Shaping a nanobody against the small subunit of molybdopterin converting factor

The target is the small subunit of molybdopterin converting factor from Actinomycetes, or possibly one domain of it: MAEPGPVSGPRVVVVTLRYYAAARAAAGVDSEKVELPAPATVADALAVGVHRHGDVLERVLRRCSYLLGEVAVHTAATAVTDGDAIDVLPPFAGG

The starting nanobody is: DVQLVESGGGLVQPGGSLRLSCAASESISSIHYLAWYRQGPGEQRELVAVIFKIGLTLYADSVKGRFTISRDNAKNMVYLLMSNLRPEDTAVYYCNRGRLPPWGQGTQVTVSS

This is the structural model for those sequences.
Amino acid sequence: MAEPGPVSGPRVVVVTLRYYAAARAAAGVDSEKVELPAPATVADALAVGVHRHGDVLERVLRRCSYLLGEVAVHTAATAVTDGDAIDVLPPFAGG
Amino acid sequence: DVQLVESGGGLVQPGGSLRLSCAASESISSIHYLAWYRQGPGEQRELVAVIFKIGLTLYADSVKGRFTISRDNAKNMVYLLMSNLRPEDTAVYYCNRGRLPPWGQGTQVTVSS
């Protein structure tokens, strides 16, 4: 149940970035966890990835689509919650 | 660290335009993430737009197509060009390197007839 539990100070959410194809090559890892101060968005998580892996990942992200769970992400400002996974999907061949 | 100072806010009628500026105290050319956030009355601070180091931009759905973020590395400036403003865009706008303190004073945008 949704409920008005105890209010606490700043919260941290942990999300997993999962990298595919050219994004995996650019990141050098298959996946990684990122910690973010709540409230957080897909864009915030991608920012941590770019900070860690640099311009090569940023360049790949220009053409990527994303899933949050199994749902397509249409805006990077989409909220994330603790335990979410974001799939980073470069375009399929050609392009 | 890098100090970011927002300016360019004001009172504007619905449908109007404004350009916000964010002046950095040192070079932004190597900064991977610069963003505009906003906080309306009684609301939480929310992401508006992001620009990454080599030019990738991302926007909140509520502003997509109306707002444009850009950066000028030579001038150490980040801009937010806001068009077709609505009363719902009324907020204090903040420039930041990723939701982390310290936050600047922000710049007030008020959209009212």

The site centres on a largely helical stretch of the target, from Ala43 to Arg62, flanked by loops around its Pro39 and Thr75. The nanobody's CDR2 loop lies against target Glu58 and its neighbours, CDR1 sits near target Ala47 and His51, and CDR3 reaches target Pro39 and Asp44. Every structure and outcome here is computed, and none is measured.

Numbering is sequential along each chain and follows no antibody scheme. Residues belong to the nanobody unless marked as the target's. Each mutant is made from, and compared with, the template: the best design so far, initially the starting nanobody.

What happens with Tyr33→Glu and Tyr59→Ser? Predicted affinity is much lower. In the template, Tyr33 of CDR1 hydrogen-bonds to target Asp44 and rests on target Ala47, while Tyr59 of CDR2 has a backbone hydrogen bond with target Thr75. The mutant cannot be placed reliably, so its contacts are unknown, but a glutamate beside target Asp44 would plausibly be repelled.

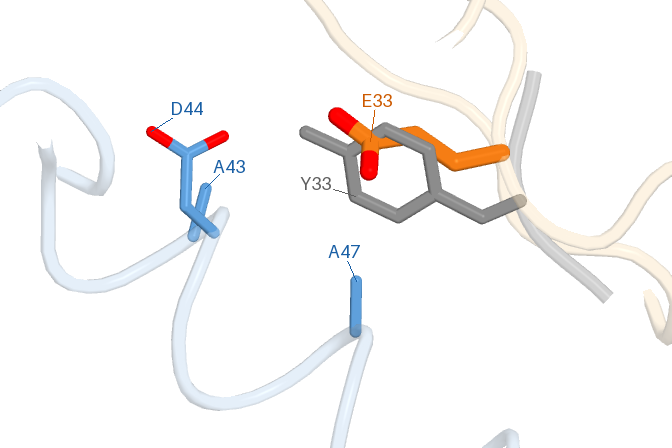
Tyr33→Glu, with the old side chain in gray, the new one in orange, and target Ala43, Asp44 and Ala47 in blue. Dashes in these pictures mark polar contacts in a single prediction; the text follows the consensus of the predictions, so the two can differ.

How does a mutant with Ile31→Val, Ile54→Gly, Gly98→Leu and Leu100→His fare? It comes out behind in the prediction, with no dependable pose. Ile31 and Gly98 have no steady target contact, and Leu100 only grazes target Pro37. Ile54, however, lies against target Asp55, Glu58 and Arg59. Glycine removes that side chain and may also loosen CDR2.

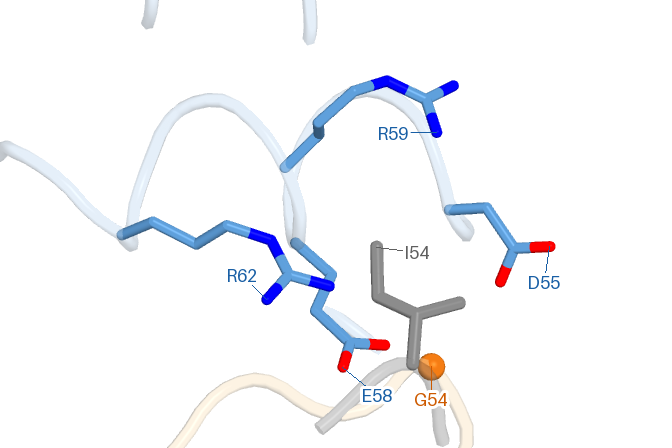
Ile54→Gly beside target Asp55, Glu58, Arg59 and Arg62.

What if Tyr33→Glu is paired with Phe52→Leu? This mutant is far less likely to bind, by the model. The Phe52 ring in CDR2 covers target Leu46, Ala47, Val50 and Glu58, a mostly nonpolar patch that leucine may fill less well. No clear pose emerges, and since both Glu33 mutants fall far behind, the leucine's own effect is uncertain.

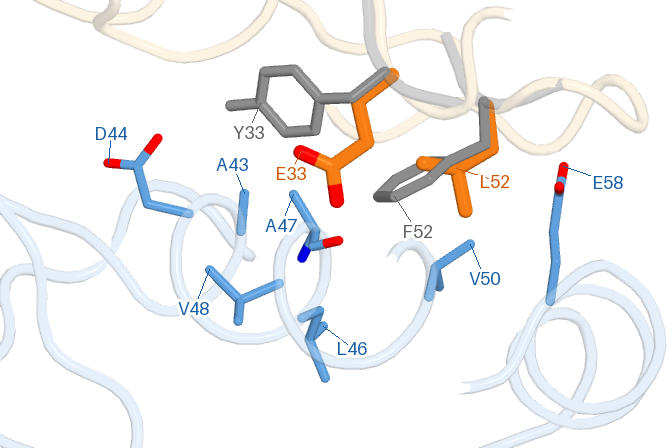
Phe52→Leu and Tyr33→Glu, overlaid on the template's pose, near target Asp44, Leu46, Ala47 and Val50.

What follows from His32→Tyr, Ile54→Leu, Leu56→Met and Leu100→Gly? The set is predicted to impair binding. His32 normally touches target Val50 and His51, while Ile54 and Leu56 flank target Glu58, with Leu56 extending to target Leu61 and Arg62. Both CDR2 replacements stay hydrophobic, and without a trustworthy pose the contacts do not explain the loss.

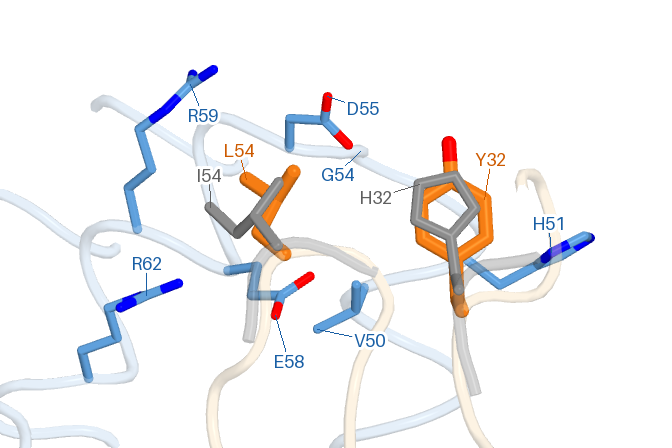
Ile54→Leu and His32→Tyr with target Val50, His51, Asp55, Glu58 and Arg59.

Where do Val50→Met, Lys53→Arg, Ile54→Leu and Arg99→Gly lead? Predicted affinity is much higher, and this mutant becomes the template. Val50 of CDR2 hardly reaches target Ala43, whereas the longer methionine settles against target Ala43 and Ala47, whose methyl groups suit a flexible nonpolar partner. Arg53 keeps the salt bridge to target Asp55, and Leu54 keeps the contacts of isoleucine.

There are losses too. Gly99 gives up arginine's salt bridge to target Asp44 and its hydrogen bond to the backbone of target Pro39. His32 leaves target Val50, and Tyr33 loses its hydrogen bond to target Asp44. The methionine's packing may outweigh all this, but the four mutations arrive together, so none can take the credit alone.

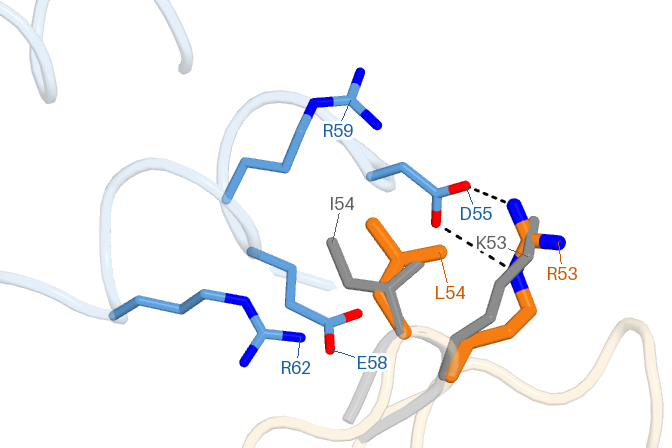
Ile54→Leu and Lys53→Arg beside target Asp55, Glu58, Arg59 and Arg62.

How does this template respond to Met50→Tyr, Phe52→Val, Leu56→Tyr and Leu58→Ile? The modelled interface deteriorates sharply, leaving no settled pose. All four CDR2 positions supply packing, with Leu58 lying on target Ala43 and Ala76. Rigid rings at 50 and 56 may crowd the target, while valine at 52 may leave a gap over target Ala47 and Val50.

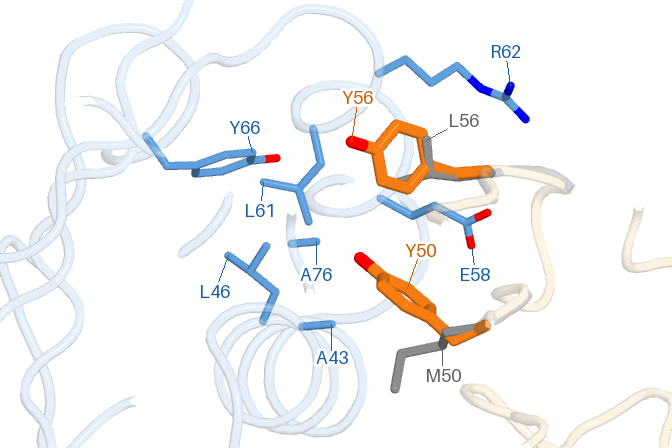
Met50→Tyr and Leu56→Tyr, overlaid on the template's pose, near target Ala43, Leu46, Glu58, Leu61 and Arg62.

What do Tyr33→Asn, Arg53→Val, Leu54→Phe and Tyr59→Thr do together? They put the mutant far behind in the prediction. Its placement is uncertain, but valine cannot replace the salt bridge from Arg53 to target Asp55, and asparagine offers target Ala47 less surface than a tyrosine ring. Either loss could contribute.

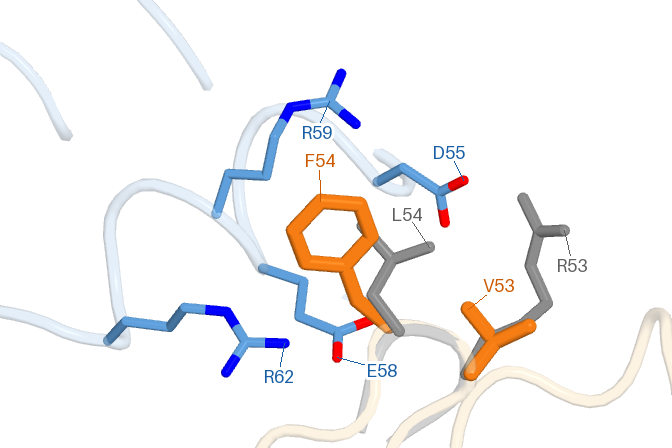
Leu54→Phe and Arg53→Val, set on the template's pose, with target Asp55, Glu58, Arg59 and Arg62.

What about Leu56→Lys with Gly98→Thr? Predicted affinity drops steeply, and the new contacts are unresolved. Lysine brings a positive charge to where Leu56 lies against target Leu61 and the positive Arg62, probably a poor match. Gly98 of CDR3 just brushes target Pro37 and Asp44, so threonine may also lack room.

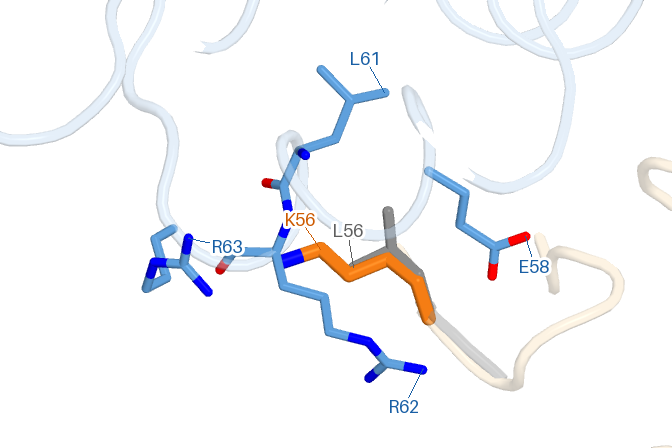
Leu56→Lys, set on the template's pose, with target Glu58, Leu61, Arg62 and Arg63.

How do Arg53→Asn, Leu54→Pro, Gly55→Leu and Leu100→Tyr turn out? By the model, binding is far less likely. Residues 53 to 55 each make a backbone hydrogen bond with target Glu58, and Leu100 rests on target Pro37. Proline has no backbone NH, and leucine cannot turn as freely as glycine. CDR2 may therefore lose its shape, though no reliable pose is available to show it.

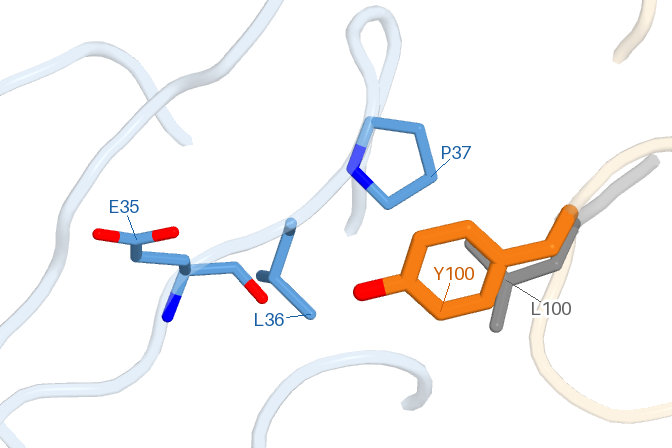
Leu100→Tyr, overlaid on the template's pose, beside target Glu35, Leu36 and Pro37.

What is the effect of Tyr33→Leu and Gly55→Ser? The pair is predicted to impair binding severely, and the mutant finds no definite position. Leucine removes the ring that covers target Ala47. Serine is small, but even a small side chain might disturb the backbone geometry with which Gly55 meets target Glu58.

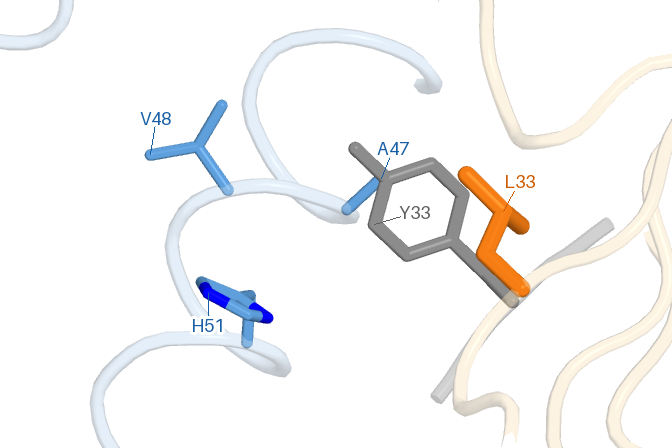
Tyr33→Leu near target Ala47, Val48 and His51.

What comes of the aromatic exchanges Phe52→Tyr and Tyr59→Trp? The mutant lands far behind in the prediction. Tyrosine adds a hydroxyl to the ring lying on target Ala47 and Val50, where it may be buried without a partner. Tryptophan adds bulk beside the backbone hydrogen bond to target Thr75. With the pose in doubt, either could be responsible.

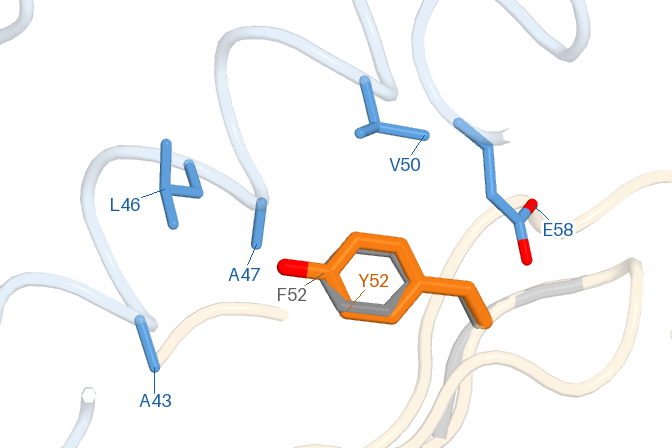
Phe52→Tyr among target Ala43, Leu46, Ala47, Val50 and Glu58.

How does the template take Arg53→Ala, Leu54→Asp, Gly55→Asp and Gly99→Met? Predicted affinity is far lower, with no convincing pose. Gly99 has little contact to lose, but CDR2 gives up its salt bridge and gains negative charges facing target Asp55 and Glu58. Repulsion is a likely contributor.

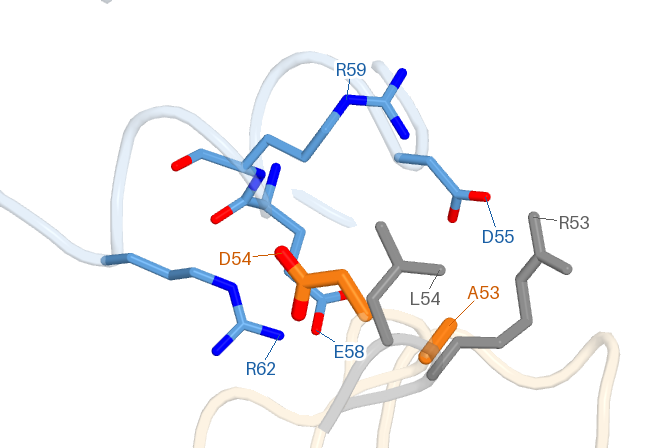
Leu54→Asp and Arg53→Ala, laid on the template's pose, with target Asp55, Glu58, Arg59 and Arg62.

What happens when Gly55→Ser accompanies Leu58→Pro? The modelled interface deteriorates greatly, and its geometry becomes uncertain. Proline probably cannot match leucine's reach to target Ala43 and Ala76, and it may distort the strand. Both Ser55 mutants fare poorly, though neither tests the serine alone.

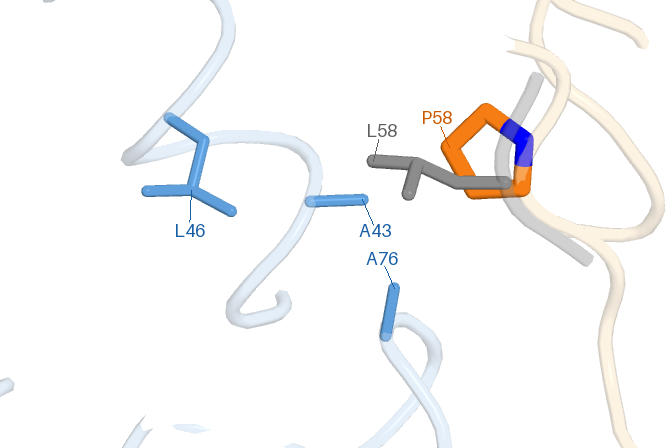
Leu58→Pro beside target Ala43, Leu46 and Ala76.

Where do Leu58→Arg and Gly98→Asn leave the design? It is much less likely to bind, by the model, and cannot be positioned with confidence. Arginine puts a long, charged side chain where leucine meets target Ala43 and Ala76, which offer no countercharge. Asparagine might also crowd CDR3 near target Pro37 and Asp44.

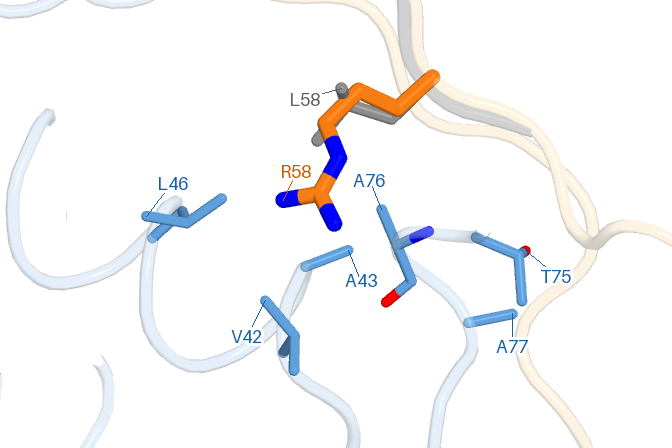
Leu58→Arg, laid on the template's pose, near target Ala43, Leu46, Thr75 and Ala76.

What results from Tyr33→Phe, Phe52→Gly, Arg53→Asn and Leu54→Phe? A large fall in affinity is predicted. The new contacts cannot be read, but glycine removes the ring that covers target Ala47 and Val50, and asparagine removes the charge paired with target Asp55. These losses plausibly matter more than the missing hydroxyl at 33.

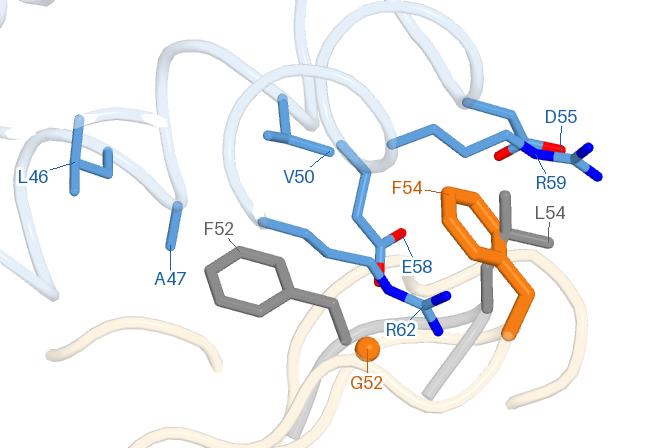
Leu54→Phe and Phe52→Gly with target Ala47, Val50, Asp55, Glu58 and Arg59.

How do Arg53→Phe and Tyr59→Gly compare with the template? They come out far behind in the prediction, without a firm pose. Phenylalanine cannot form a salt bridge with target Asp55. Glycine could in principle keep the backbone hydrogen bond to target Thr75, but losing the tyrosine may make that strand less stable.

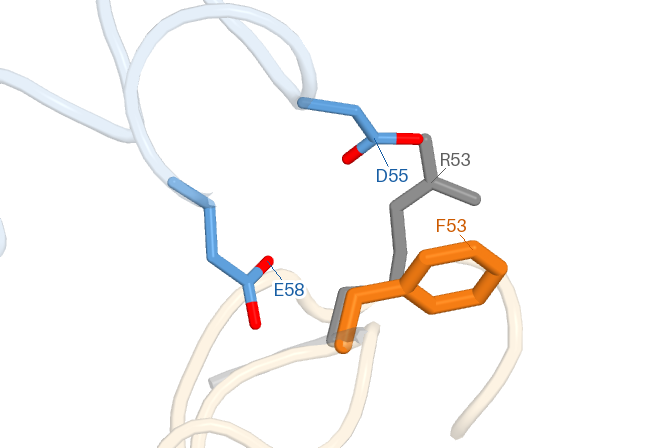
Arg53→Phe beside target Asp55 and Glu58.

What if the mutations are Leu56→Ser and Leu58→Lys? Binding is predicted to suffer greatly, and the placement is again unclear. Serine is probably too short and polar to replace leucine against target Glu58, Leu61 and Arg62, while lysine brings charge to target Ala43 and Ala76.

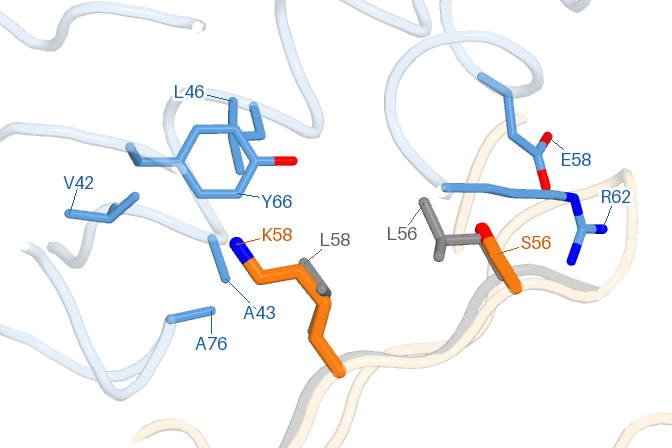
Leu58→Lys and Leu56→Ser, overlaid on the template's pose, near target Ala43, Glu58, Arg62 and Ala76.

What do His32→Tyr and Leu58→Glu bring? Predicted affinity is lower, although this mutant has a defined pose. Tyr32 keeps histidine's contact with target His51 and adds target Val50 and Gly54, while Glu58 of the nanobody still lies on target Ala43 and Ala76. The contacts alone do not explain the decline. One possibility is the cost of taking a carboxylate out of water to sit against alanines.

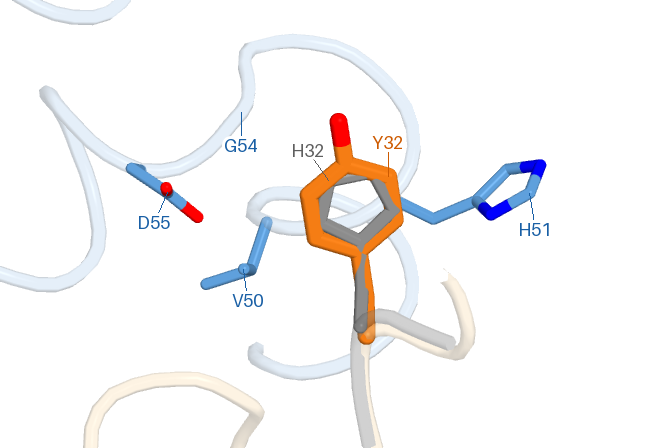
His32→Tyr near target Val50, His51, Gly54 and Asp55.

How does the design fare with Arg53→Lys and Gly99→Arg? The pair, which restores both starting residues, is predicted to improve binding and is carried forward. Lys53 keeps the salt bridge to target Asp55 and also nestles against that residue. Where Gly99 only skims target Pro37, Arg99 lies along target Pro37, Pro39, Ala40 and Asp44, hydrogen-bonding to the backbone of that Pro39 and forming a salt bridge with the aspartate. His32 also gains contact with target Gly54. Arginine's reach and charge seem the likelier source of the gain, but the two mutations are not tested separately.

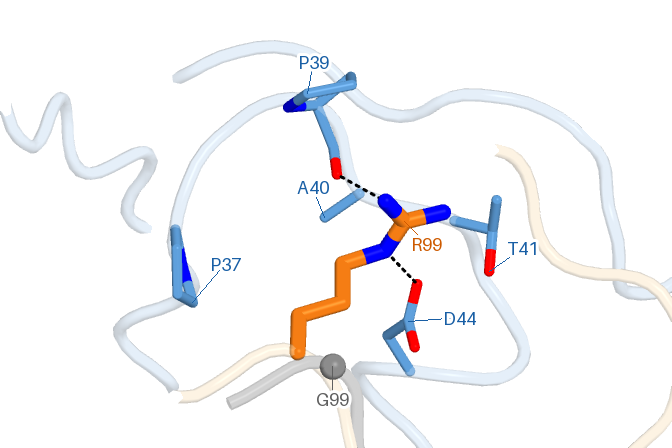
Gly99→Arg with target Pro37, Pro39, Ala40, Thr41 and Asp44.

That mutant is the best design overall: DVQLVESGGGLVQPGGSLRLSCAASESISSIHYLAWYRQGPGEQRELVAMIFKLGLTLYADSVKGRFTISRDNAKNMVYLLMSNLRPEDTAVYYCNRGRLPPWGQGTQVTVSS

It comes out far ahead of the starting nanobody in the prediction, and its interface is modelled with confidence. Only Val50→Met and Ile54→Leu distinguish it from the start, so the overall gain belongs to that pair. The new packing of Met50 suggests it plays the larger part, though no mutant isolates it.

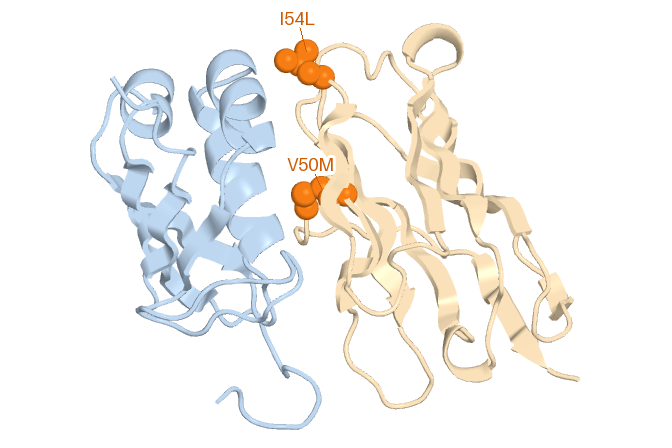
The final complex, with the target in pale blue, the nanobody in pale orange, and the side chains from Val50→Met and Ile54→Leu as orange spheres.

The predictions favor a binder whose CDR2 carries the interface. It offers fitted nonpolar side chains: Met50 on target Ala43 and Ala47, Phe52 on target Ala47 and Val50, Leu54 and Leu56 around target Glu58, and Leu58 on target Ala43 and Ala76. It holds lysine or arginine at 53 for target Asp55, and keeps Gly55 within the run of backbone hydrogen bonds to target Glu58.

Around this core, the favored design has His32 and Tyr33 against target His51, Tyr59 beside target Thr75, and Arg99 paired with target Asp44. The framework joins in, with Tyr37 hydrogen-bonding to that same aspartate, and Gln44, Leu47 and Asp61 touching target Pro39, Ala77 and Thr75 respectively.

Because every mutant combines mutations, what to avoid is an inference. The predictions lean against acidic residues facing target Asp44, Asp55 or Glu58, charges at 56 or 58, a neutral residue at 53, proline in CDR2, and replacing Tyr33, Phe52, Gly55, Tyr59 or Gly98.